Designing a minibinder against Bacillus RNA polymerase sigma-35 factor

The target is Bacillus RNA polymerase sigma-35 factor, possibly just one domain of it: MAIDYVSPTLNQYKALIRKEANLYGDIRIAAVCGDYMKARDLKQEKKLMEVRIRIIEAAFVLKNKNKKEKTTA

The starting binder has 91 residues: SSKEKKEALLNSKAGKKLLEKYGDYFINLIREFAKEDGLELSEKEVKEDLGDMFEQFKKFKVKDLEELKKKESDDQKEFLEDLIEFVKENN

Computed backbone of the complex, before any changes:
Amino acid sequence: MAIDYVSPTLNQYKALIRKEANLYGDIRIAAVCGDYMKARDLKQEKKLMEVRIRIIEAAFVLKNKNKKEKTTA
Amino acid sequence: SSKEKKEALLNSKAGKKLLEKYGDYFINLIREFAKEDGLELSEKEVKEDLGDMFEQFKKFKVKDLEELKKKESDDQKEFLEDLIEFVKENN
Repeated sequence: MAIDYVSPTLNQYKALIRKEANLYGDIRIAAVCGDYMKARDLKQEKKLMEVRIRIIEAAFVLKNKNKKEKTTA
Repeated sequence: SSKEKKEALLNSKAGKKLLEKYGDYFINLIREFAKEDGLELSEKEVKEDLGDMFEQFKKFKVKDLEELKKKESDDQKEFLEDLIEFVKENN
């Protein structure tokens, strides 16, 4: 799926969130199975996915969730 | 001070470049998202949201953006390069 950071859709955002959740599970499975190279590759992919999601969230400015209270670290 | 920081980001050289190339898309996203909640934003409110967006952009690490750029299409590489300049200028 091609990602458009300048003009993303809500469906693209939701798909990325689902993919990130799947990567989390896949990393745990790979580690349990002792496939450490696969787990490392999947961790790198998850890190890139997190960056993609953050760019899209910033571009969406998810006002109802973001601006009011959701996260302040 | 926080509003001054947002103004500085929007008025930076790289910030102005982002707005020239992508600003209409950003504004459309802001207005469309607000409209889903039944909100119509004033021009002042839109500008405030642009400032919030640029504060989020500033938080990225150049290393992470460079790695991502290697994986993206040519059109998105251009956007990521412009974003990298913005992060470098404002950090």

The site includes an N-terminal target loop running from Ile3 to Pro8, and a helical face where Leu48, Val51, Ile55, Ala58 and Ala59 lie beside Arg52 and Arg54, with Phe60 and Val61 just beyond. Binder helices 2 and 5 meet the N-terminal loop, while helices 3 and 4 follow the helical face. All structures and binding effects described here come from computation, and none has been measured at the bench. Each variant is made from, and compared with, the best design so far, which I call the baseline.

1. E72H+L80V changes binder Glu72, a loop residue that lies against target Tyr5, hydrogen-bonds to it and forms a salt bridge with target Arg52, along with Leu80 in helix 5, which only grazes target Tyr5 and Ile55. The pair is predicted to weaken binding greatly. No reliable bound structure emerges. Histidine lacks the negative charge that pairs with arginine, which is a plausible cause, though the smaller residue at 80 may also matter.

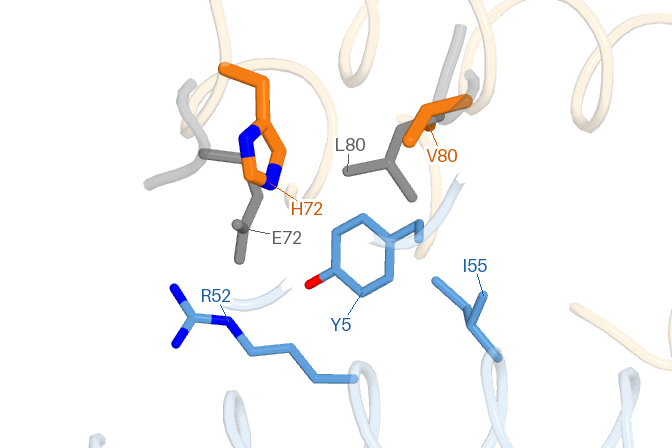
E72H+L80V near target Tyr5, Arg52 and Ile55, with old side chains in gray, new ones in orange and target residues in blue. Only one of the repeated predictions is pictured each time, with dashes for its possible hydrogen bonds; some don't hold up in repeat predictions, and the text doesn't count them.

2. E36V+Q76F replaces binder Glu36 in helix 2, in marginal contact with target Leu10, and Gln76 in helix 5, which rests on target Ile3, Asp4 and Tyr5 and hydrogen-bonds to the Tyr5 backbone. This variant is expected to be a much weaker binder. Its placement on the target is uncertain. A phenylalanine side chain cannot make that hydrogen bond, but its effect cannot be separated from that of E36V.

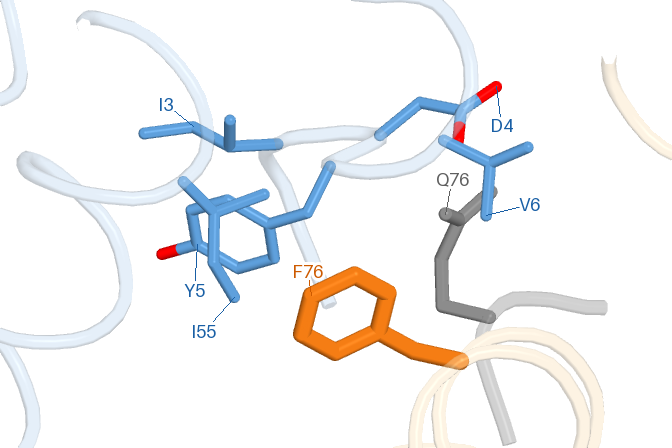
Q76F beside target Ile3, Asp4, Tyr5, Val6 and Ile55.

3. M53Q+Q56G alters binder helix 3, where Met53 touches target Ala59 and Val61, and Gln56 touches target Ala58. The combination is predicted to strengthen binding and becomes the baseline. Gln53 keeps the methionine's contacts and adds a hydrogen bond to the Ala59 backbone, while Gly56 hardly reaches Ala58. Binder Phe57 also picks up target Ala59, and binder Leu68 picks up target Leu48. A slender polar side chain with less bulk nearby may let the helix settle more snugly, although neither edit is tested alone.

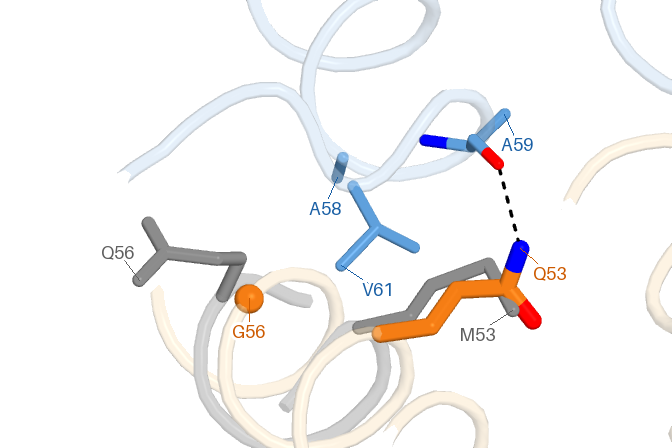
M53Q+Q56G against target Ala58, Ala59 and Val61.

4. F57I replaces the ring in binder helix 3 that covers target Ala58 and Ala59. A much weaker binder is expected. The complex cannot be modelled with confidence. Alanines offer little protruding surface, so a broad aromatic ring probably reaches and covers them better than a shorter, branched side chain.

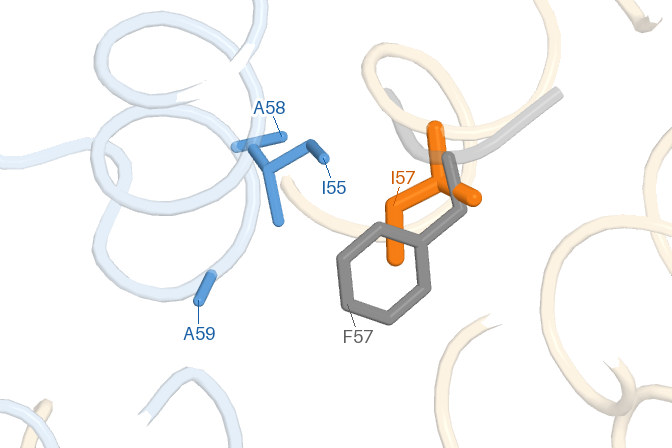
F57I near target Ile55, Ala58 and Ala59.

5. E36V+E72I removes two binder glutamates: Glu36, at the fringe of target Leu10, and Glu72, the partner of target Tyr5 and Arg52. Together the edits are predicted to weaken binding sharply. There is no dependable structure to inspect. Isoleucine can supply neither the hydrogen bond nor the salt bridge of Glu72, which makes that edit the likelier cause, but E36V is also present in variant 2 and cannot be cleared.

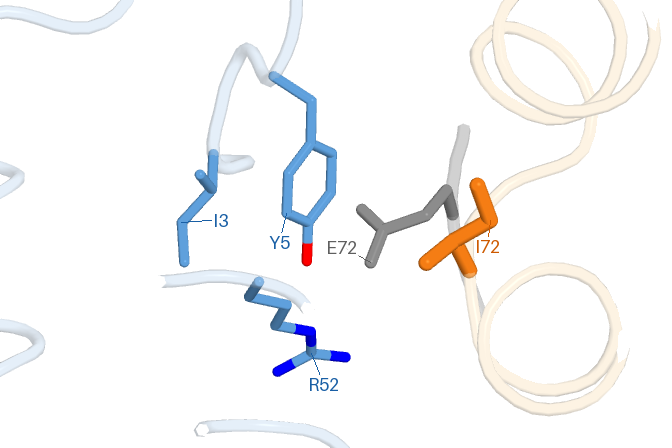
E72I beside target Ile3, Tyr5 and Arg52.

6. Q53E+G56R puts charges into binder helix 3, where Gln53 contacts target Ala59 and Val61 and bonds to the Ala59 backbone, and Gly56 skims target Ala58. The variant is expected to be a weaker binder. Glu53 touches both alanines but lacks the hydrogen bond. Arg56 leans on Ala58 and bonds to its backbone, while binder Phe57 loses Ala59. Glutamate cannot donate to a backbone carbonyl as glutamine can, and either new charge may be uncomfortable on this nonpolar patch.

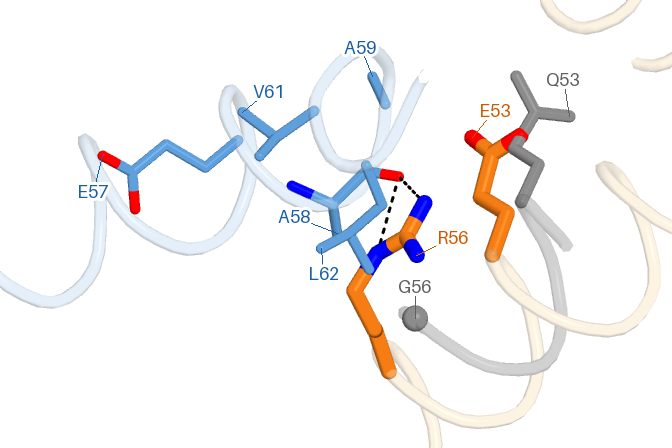
Q53E+G56R with target Glu57, Ala58, Ala59, Val61 and Leu62.

7. Y25R exchanges a tyrosine in binder helix 2 that sits against target Val6. This edit is predicted to strengthen binding, so it joins the baseline. Arg25 preserves the Val6 contact, and neighboring binder Phe26 now reaches Val6 too. Arginine's hydrocarbon stem can lie on a valine while its charged tip stays solvated, and the gain may come from a closer fit around the target loop.

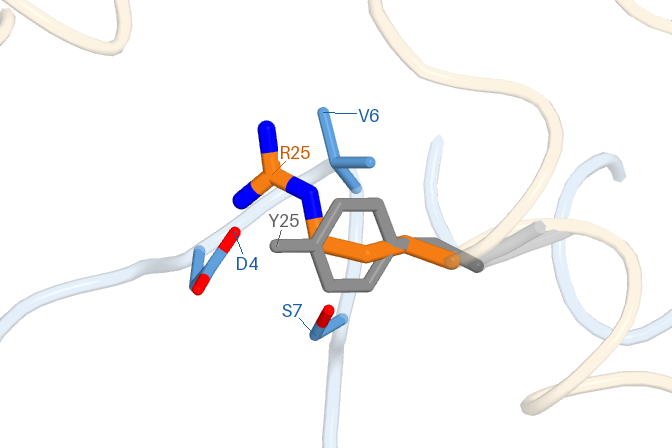
Y25R next to target Asp4, Val6 and Ser7.

8. L29I+Q53T changes binder Leu29 in helix 2, which contacts target Pro8, Ala59 and Phe60, and binder Gln53, which meets target Ala59 and Val61. The prediction is that these edits weaken binding. Ile29 trades Ala59 for target Ser7. Thr53 bonds to the backbone of target Ala58 but gives up the glutamine's contacts, and binder Phe57 also leaves Ala59. Poorer coverage of that alanine is a reasonable explanation, and either edit could contribute.

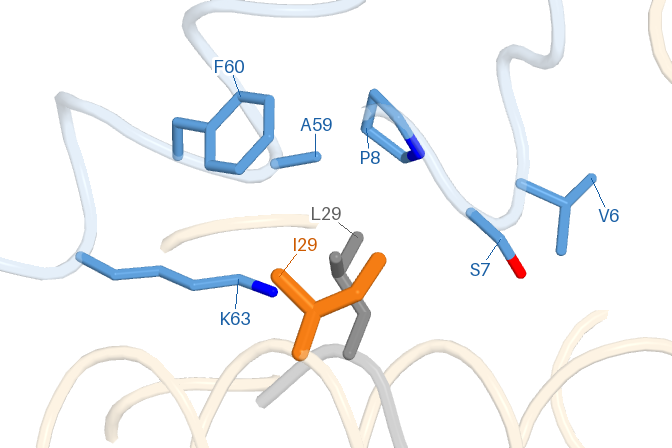
L29I among target Val6, Ser7, Pro8, Ala59, Phe60 and Lys63.

9. F60R+D64E edits the binder's own Phe60, a loop residue lying across target Val51, Arg54 and Ile55, and Asp64 in helix 4, which touches target Val51. The result is expected to be a far weaker binder. No trustworthy binding arrangement is found. Arginine would remove an aromatic cover from hydrophobic residues and bring positive charge near target Arg54, although the longer acid at 64 may share responsibility.

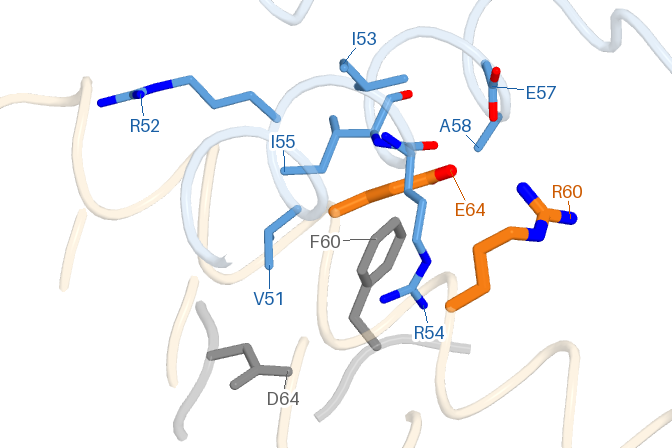
F60R+D64E laid onto the earlier design's pose, near target Val51, Arg52, Arg54 and Ile55.

10. R25F+Q53L makes two binder positions hydrophobic: Arg25, which rests on target Val6, and Gln53, which touches target Val61 and bonds to the Ala59 backbone. This pair is predicted to weaken binding severely. The new contacts cannot be assigned reliably. Both edits remove polar groups from earlier improvements, suggesting that nonpolar target residues do not always call for greasier partners, though the individual costs are unknown.

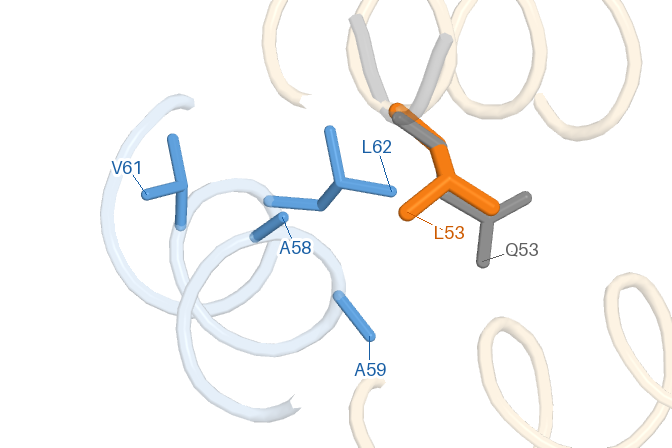
Q53L near target Ala58, Ala59, Val61 and Leu62.

11. Y22M+D64I replaces binder Tyr22 in helix 2, a contact for target Val6, and binder Asp64, a contact for target Val51. The variant is expected to be a much weaker binder. Its docking is too uncertain for contacts to explain why. Losing the ring beside Val6 and losing a charge on helix 4 are both possible causes.

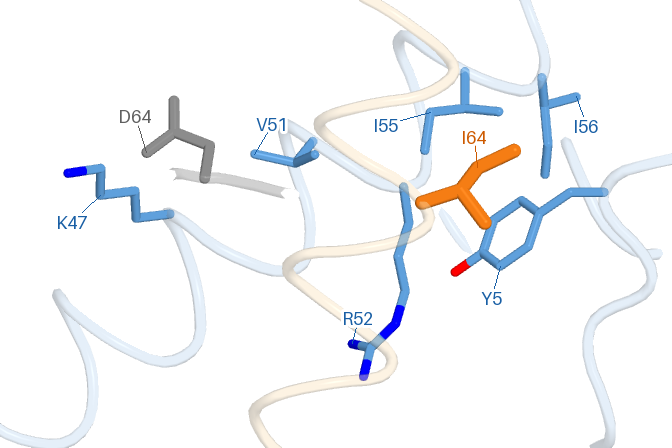
D64I laid onto the earlier design's pose, near target Lys47, Val51, Arg52 and Ile55.

12. Q76L changes only binder Gln76, which in this baseline lies against target Asp4 and Tyr5 and hydrogen-bonds to the Tyr5 backbone. The edit is predicted to weaken binding greatly. Leu76 touches target Ile3 and Tyr5, and binder Arg25 gains a salt bridge to Asp4, but the backbone bond disappears. Since leucine is of similar size and still makes contact, the amide probably matters for holding the target loop in place.

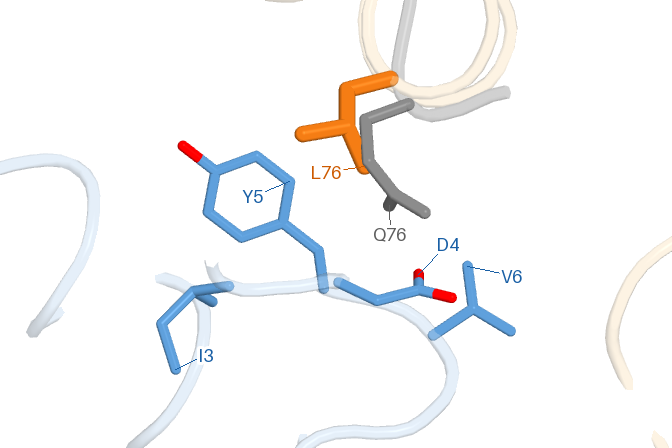
Q76L against target Ile3, Asp4, Tyr5 and Val6.

13. D52T+F60D alters binder Asp52 in helix 3, which contacts target Val61, and binder Phe60, which covers target Val51, Arg54 and Ile55. A far weaker binder is expected. The model settles on no convincing complex. Aspartate might seem a match for Arg54, but it cannot replace a ring on valine and isoleucine. That inference agrees with variant 9, with the same caveat of a second edit.

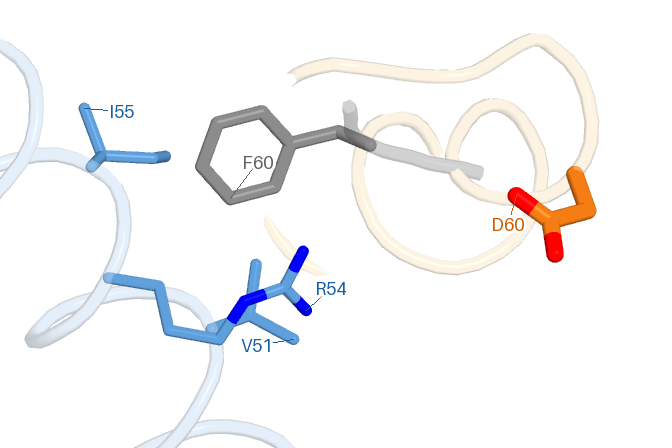
F60D laid onto the earlier design's pose, beside target Val51, Arg54 and Ile55.

14. D52S shortens binder Asp52, the neighbor of target Val61, and removes its charge. Predicted binding is about the same, and the baseline is kept. Ser52 exchanges the Val61 contact for a hydrogen bond to target Asn64. Either the two interactions are of similar value or this position contributes little.

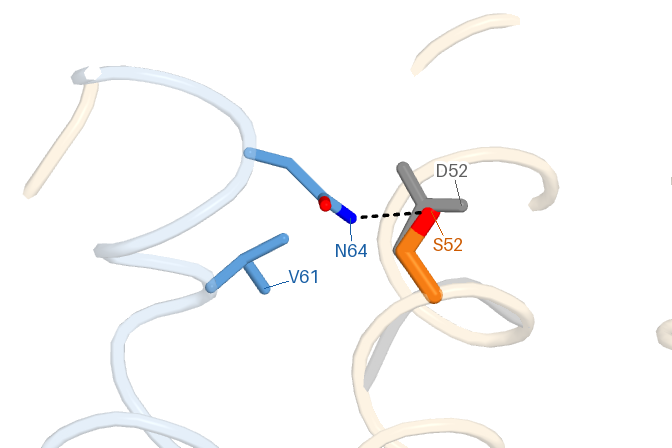
D52S with target Val61 and Asn64.

15. D52S+F57Y combines that edit beside target Val61 with a change to binder Phe57, the ring over target Ala58 and Ala59. This variant is expected to be a stronger binder, and both edits enter the baseline. Tyr57 stays on Ala58, and Ser52 only brushes Val61, which binder Asp49 now contacts. Binder Arg25 gains a salt bridge to target Asp4 and a hydrogen bond to target Ser7, while binder Gln53 loses its backbone bond. Because D52S alone changes little, tyrosine probably drives the gain, perhaps together with serine, by keeping a ring while shifting how the binder sits.

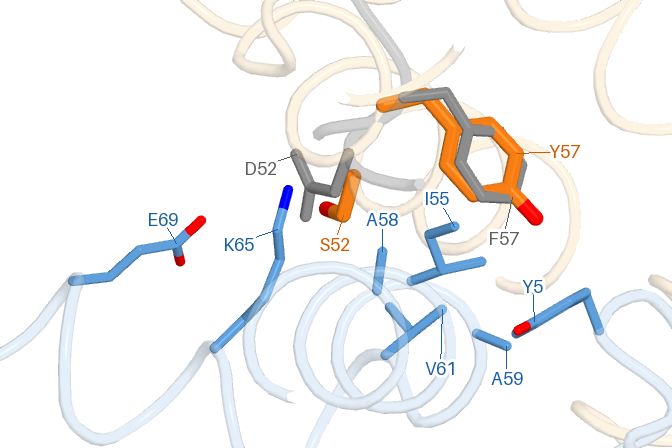
D52S+F57Y near target Ile55, Ala58, Ala59 and Val61.

16. Q53V shortens binder Gln53, which now rests on target Ala59 without a hydrogen bond. The edit is predicted to weaken binding by a wide margin. Val53 touches target Ala58 instead. Valine may be too short to keep the Ala59 contact, and branching next to the backbone is generally unfavorable in a helix.

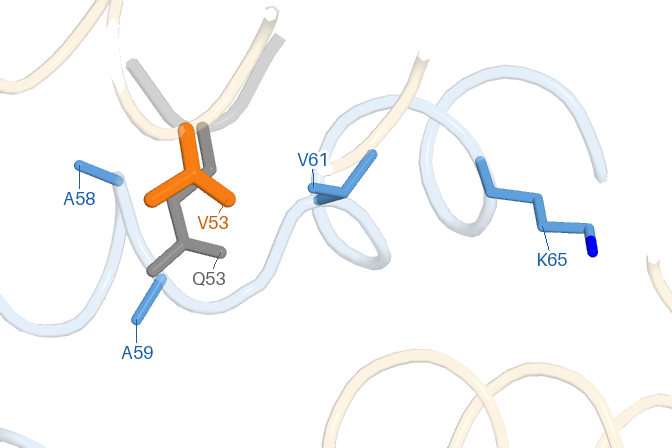
Q53V beside target Ala58, Ala59, Val61 and Lys65.

17. F79S replaces binder Phe79 in helix 5, which lies against target Tyr5 and Val6. The variant is expected to be a much weaker binder. It yields no credible bound model. Serine is small and polar, so it probably leaves a gap where the ring supports the target loop, and it may loosen the binder's own packing.

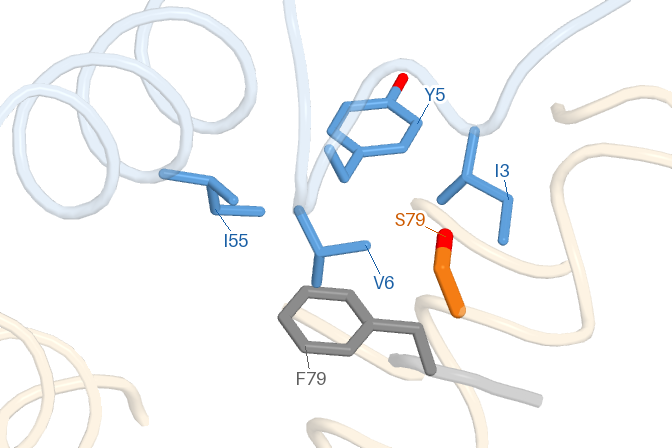
F79S near target Ile3, Tyr5, Val6 and Ile55.

18. Q53I puts isoleucine in place of binder Gln53, against target Ala59. This is predicted to weaken binding. Ile53 makes only glancing contact with target Ala58, Ala59 and Val61. Binder Leu29 loses target Phe60, binder Asp49 loses Val61, and binder Phe60 loses target Val51. Binder Leu68 does reach Val51, and binder Gln76 bonds to the backbone of target Ile3, but these gains apparently cannot offset a poorer fit around helix 3.

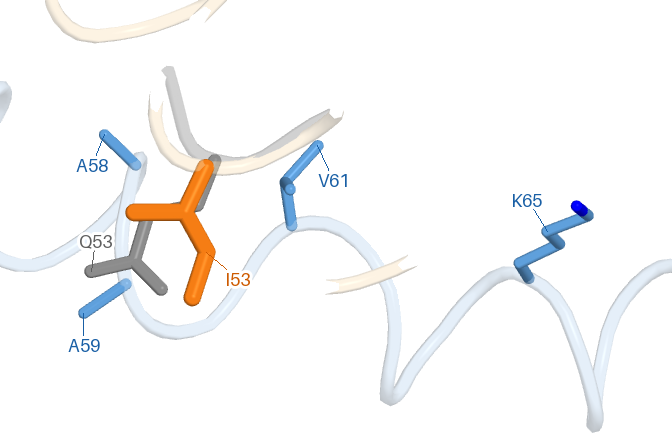
Q53I with target Ala58, Ala59, Val61 and Lys65.

19. Q53Y places an aromatic ring where binder Gln53 meets target Ala59. The result is expected to be a far weaker binder. Tyr53 touches target Ala58 and Ala59, and binder Ile30 and Asp37 reach target Leu62 and Asn66, respectively. However, binder Leu29 again loses target Phe60, and binder Phe60 loses target Val51. The bulky ring may push the binder off these established contacts, so touching Ala59 is not sufficient.

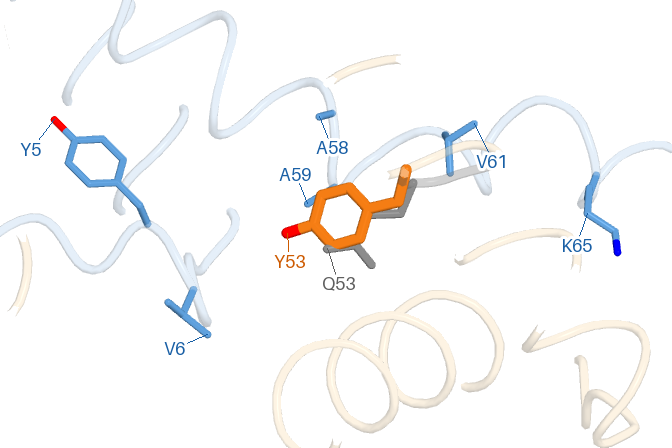
Q53Y among target Tyr5, Val6, Ala58, Ala59, Val61 and Lys65.

The best design overall is variant 15, which carries Y25R+D52S+M53Q+Q56G+F57Y: SSKEKKEALLNSKAGKKLLEKYGDRFINLIREFAKEDGLELSEKEVKEDLGSQFEGYKKFKVKDLEELKKKESDDQKEFLEDLIEFVKENN

It is expected to be a much stronger binder than the starting design, and its interface is modelled with confidence.

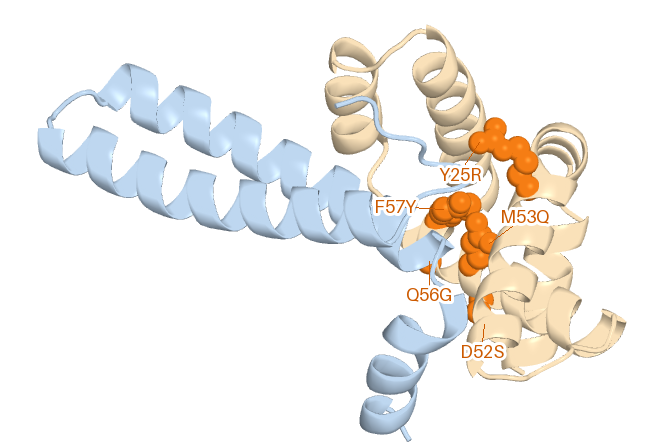
The whole final complex, with the target in pale blue, the binder in pale orange and side chains that differ from the start as orange spheres.

At the target's N-terminal loop, the predictions favor aromatic packing combined with well-placed polar groups. Binder Phe79 covers target Tyr5 and Val6, and binder Gln76 bonds to the Tyr5 backbone. Single edits support both choices, as well as arginine at binder position 25, which engages target Asp4, Val6 and Ser7. Binder Tyr22 and Phe26 complete the packing around Val6. An acid at binder position 72, linking target Tyr5 and Arg52, also appears favored, though that evidence comes from paired edits.

Along the target helix, the predictions favor a ring at binder position 57 over target Ala58, with tyrosine the best tried, and an unbranched, neutral glutamine at 53 against target Ala59. Small residues are accommodated at binder positions 52 and 56. Paired edits also suggest keeping binder Phe60 over target Val51, Arg54 and Ile55, and binder Leu29 against target Pro8, Ala59 and Phe60.

The binder changes the predictions disfavor are replacing interface rings with small or aliphatic residues, putting charge at position 60, and exchanging the polar side chains at 53, 72 or 76 for hydrophobic ones. An added contact is a poor guide on its own, since several variants gain one and are still predicted to bind more weakly.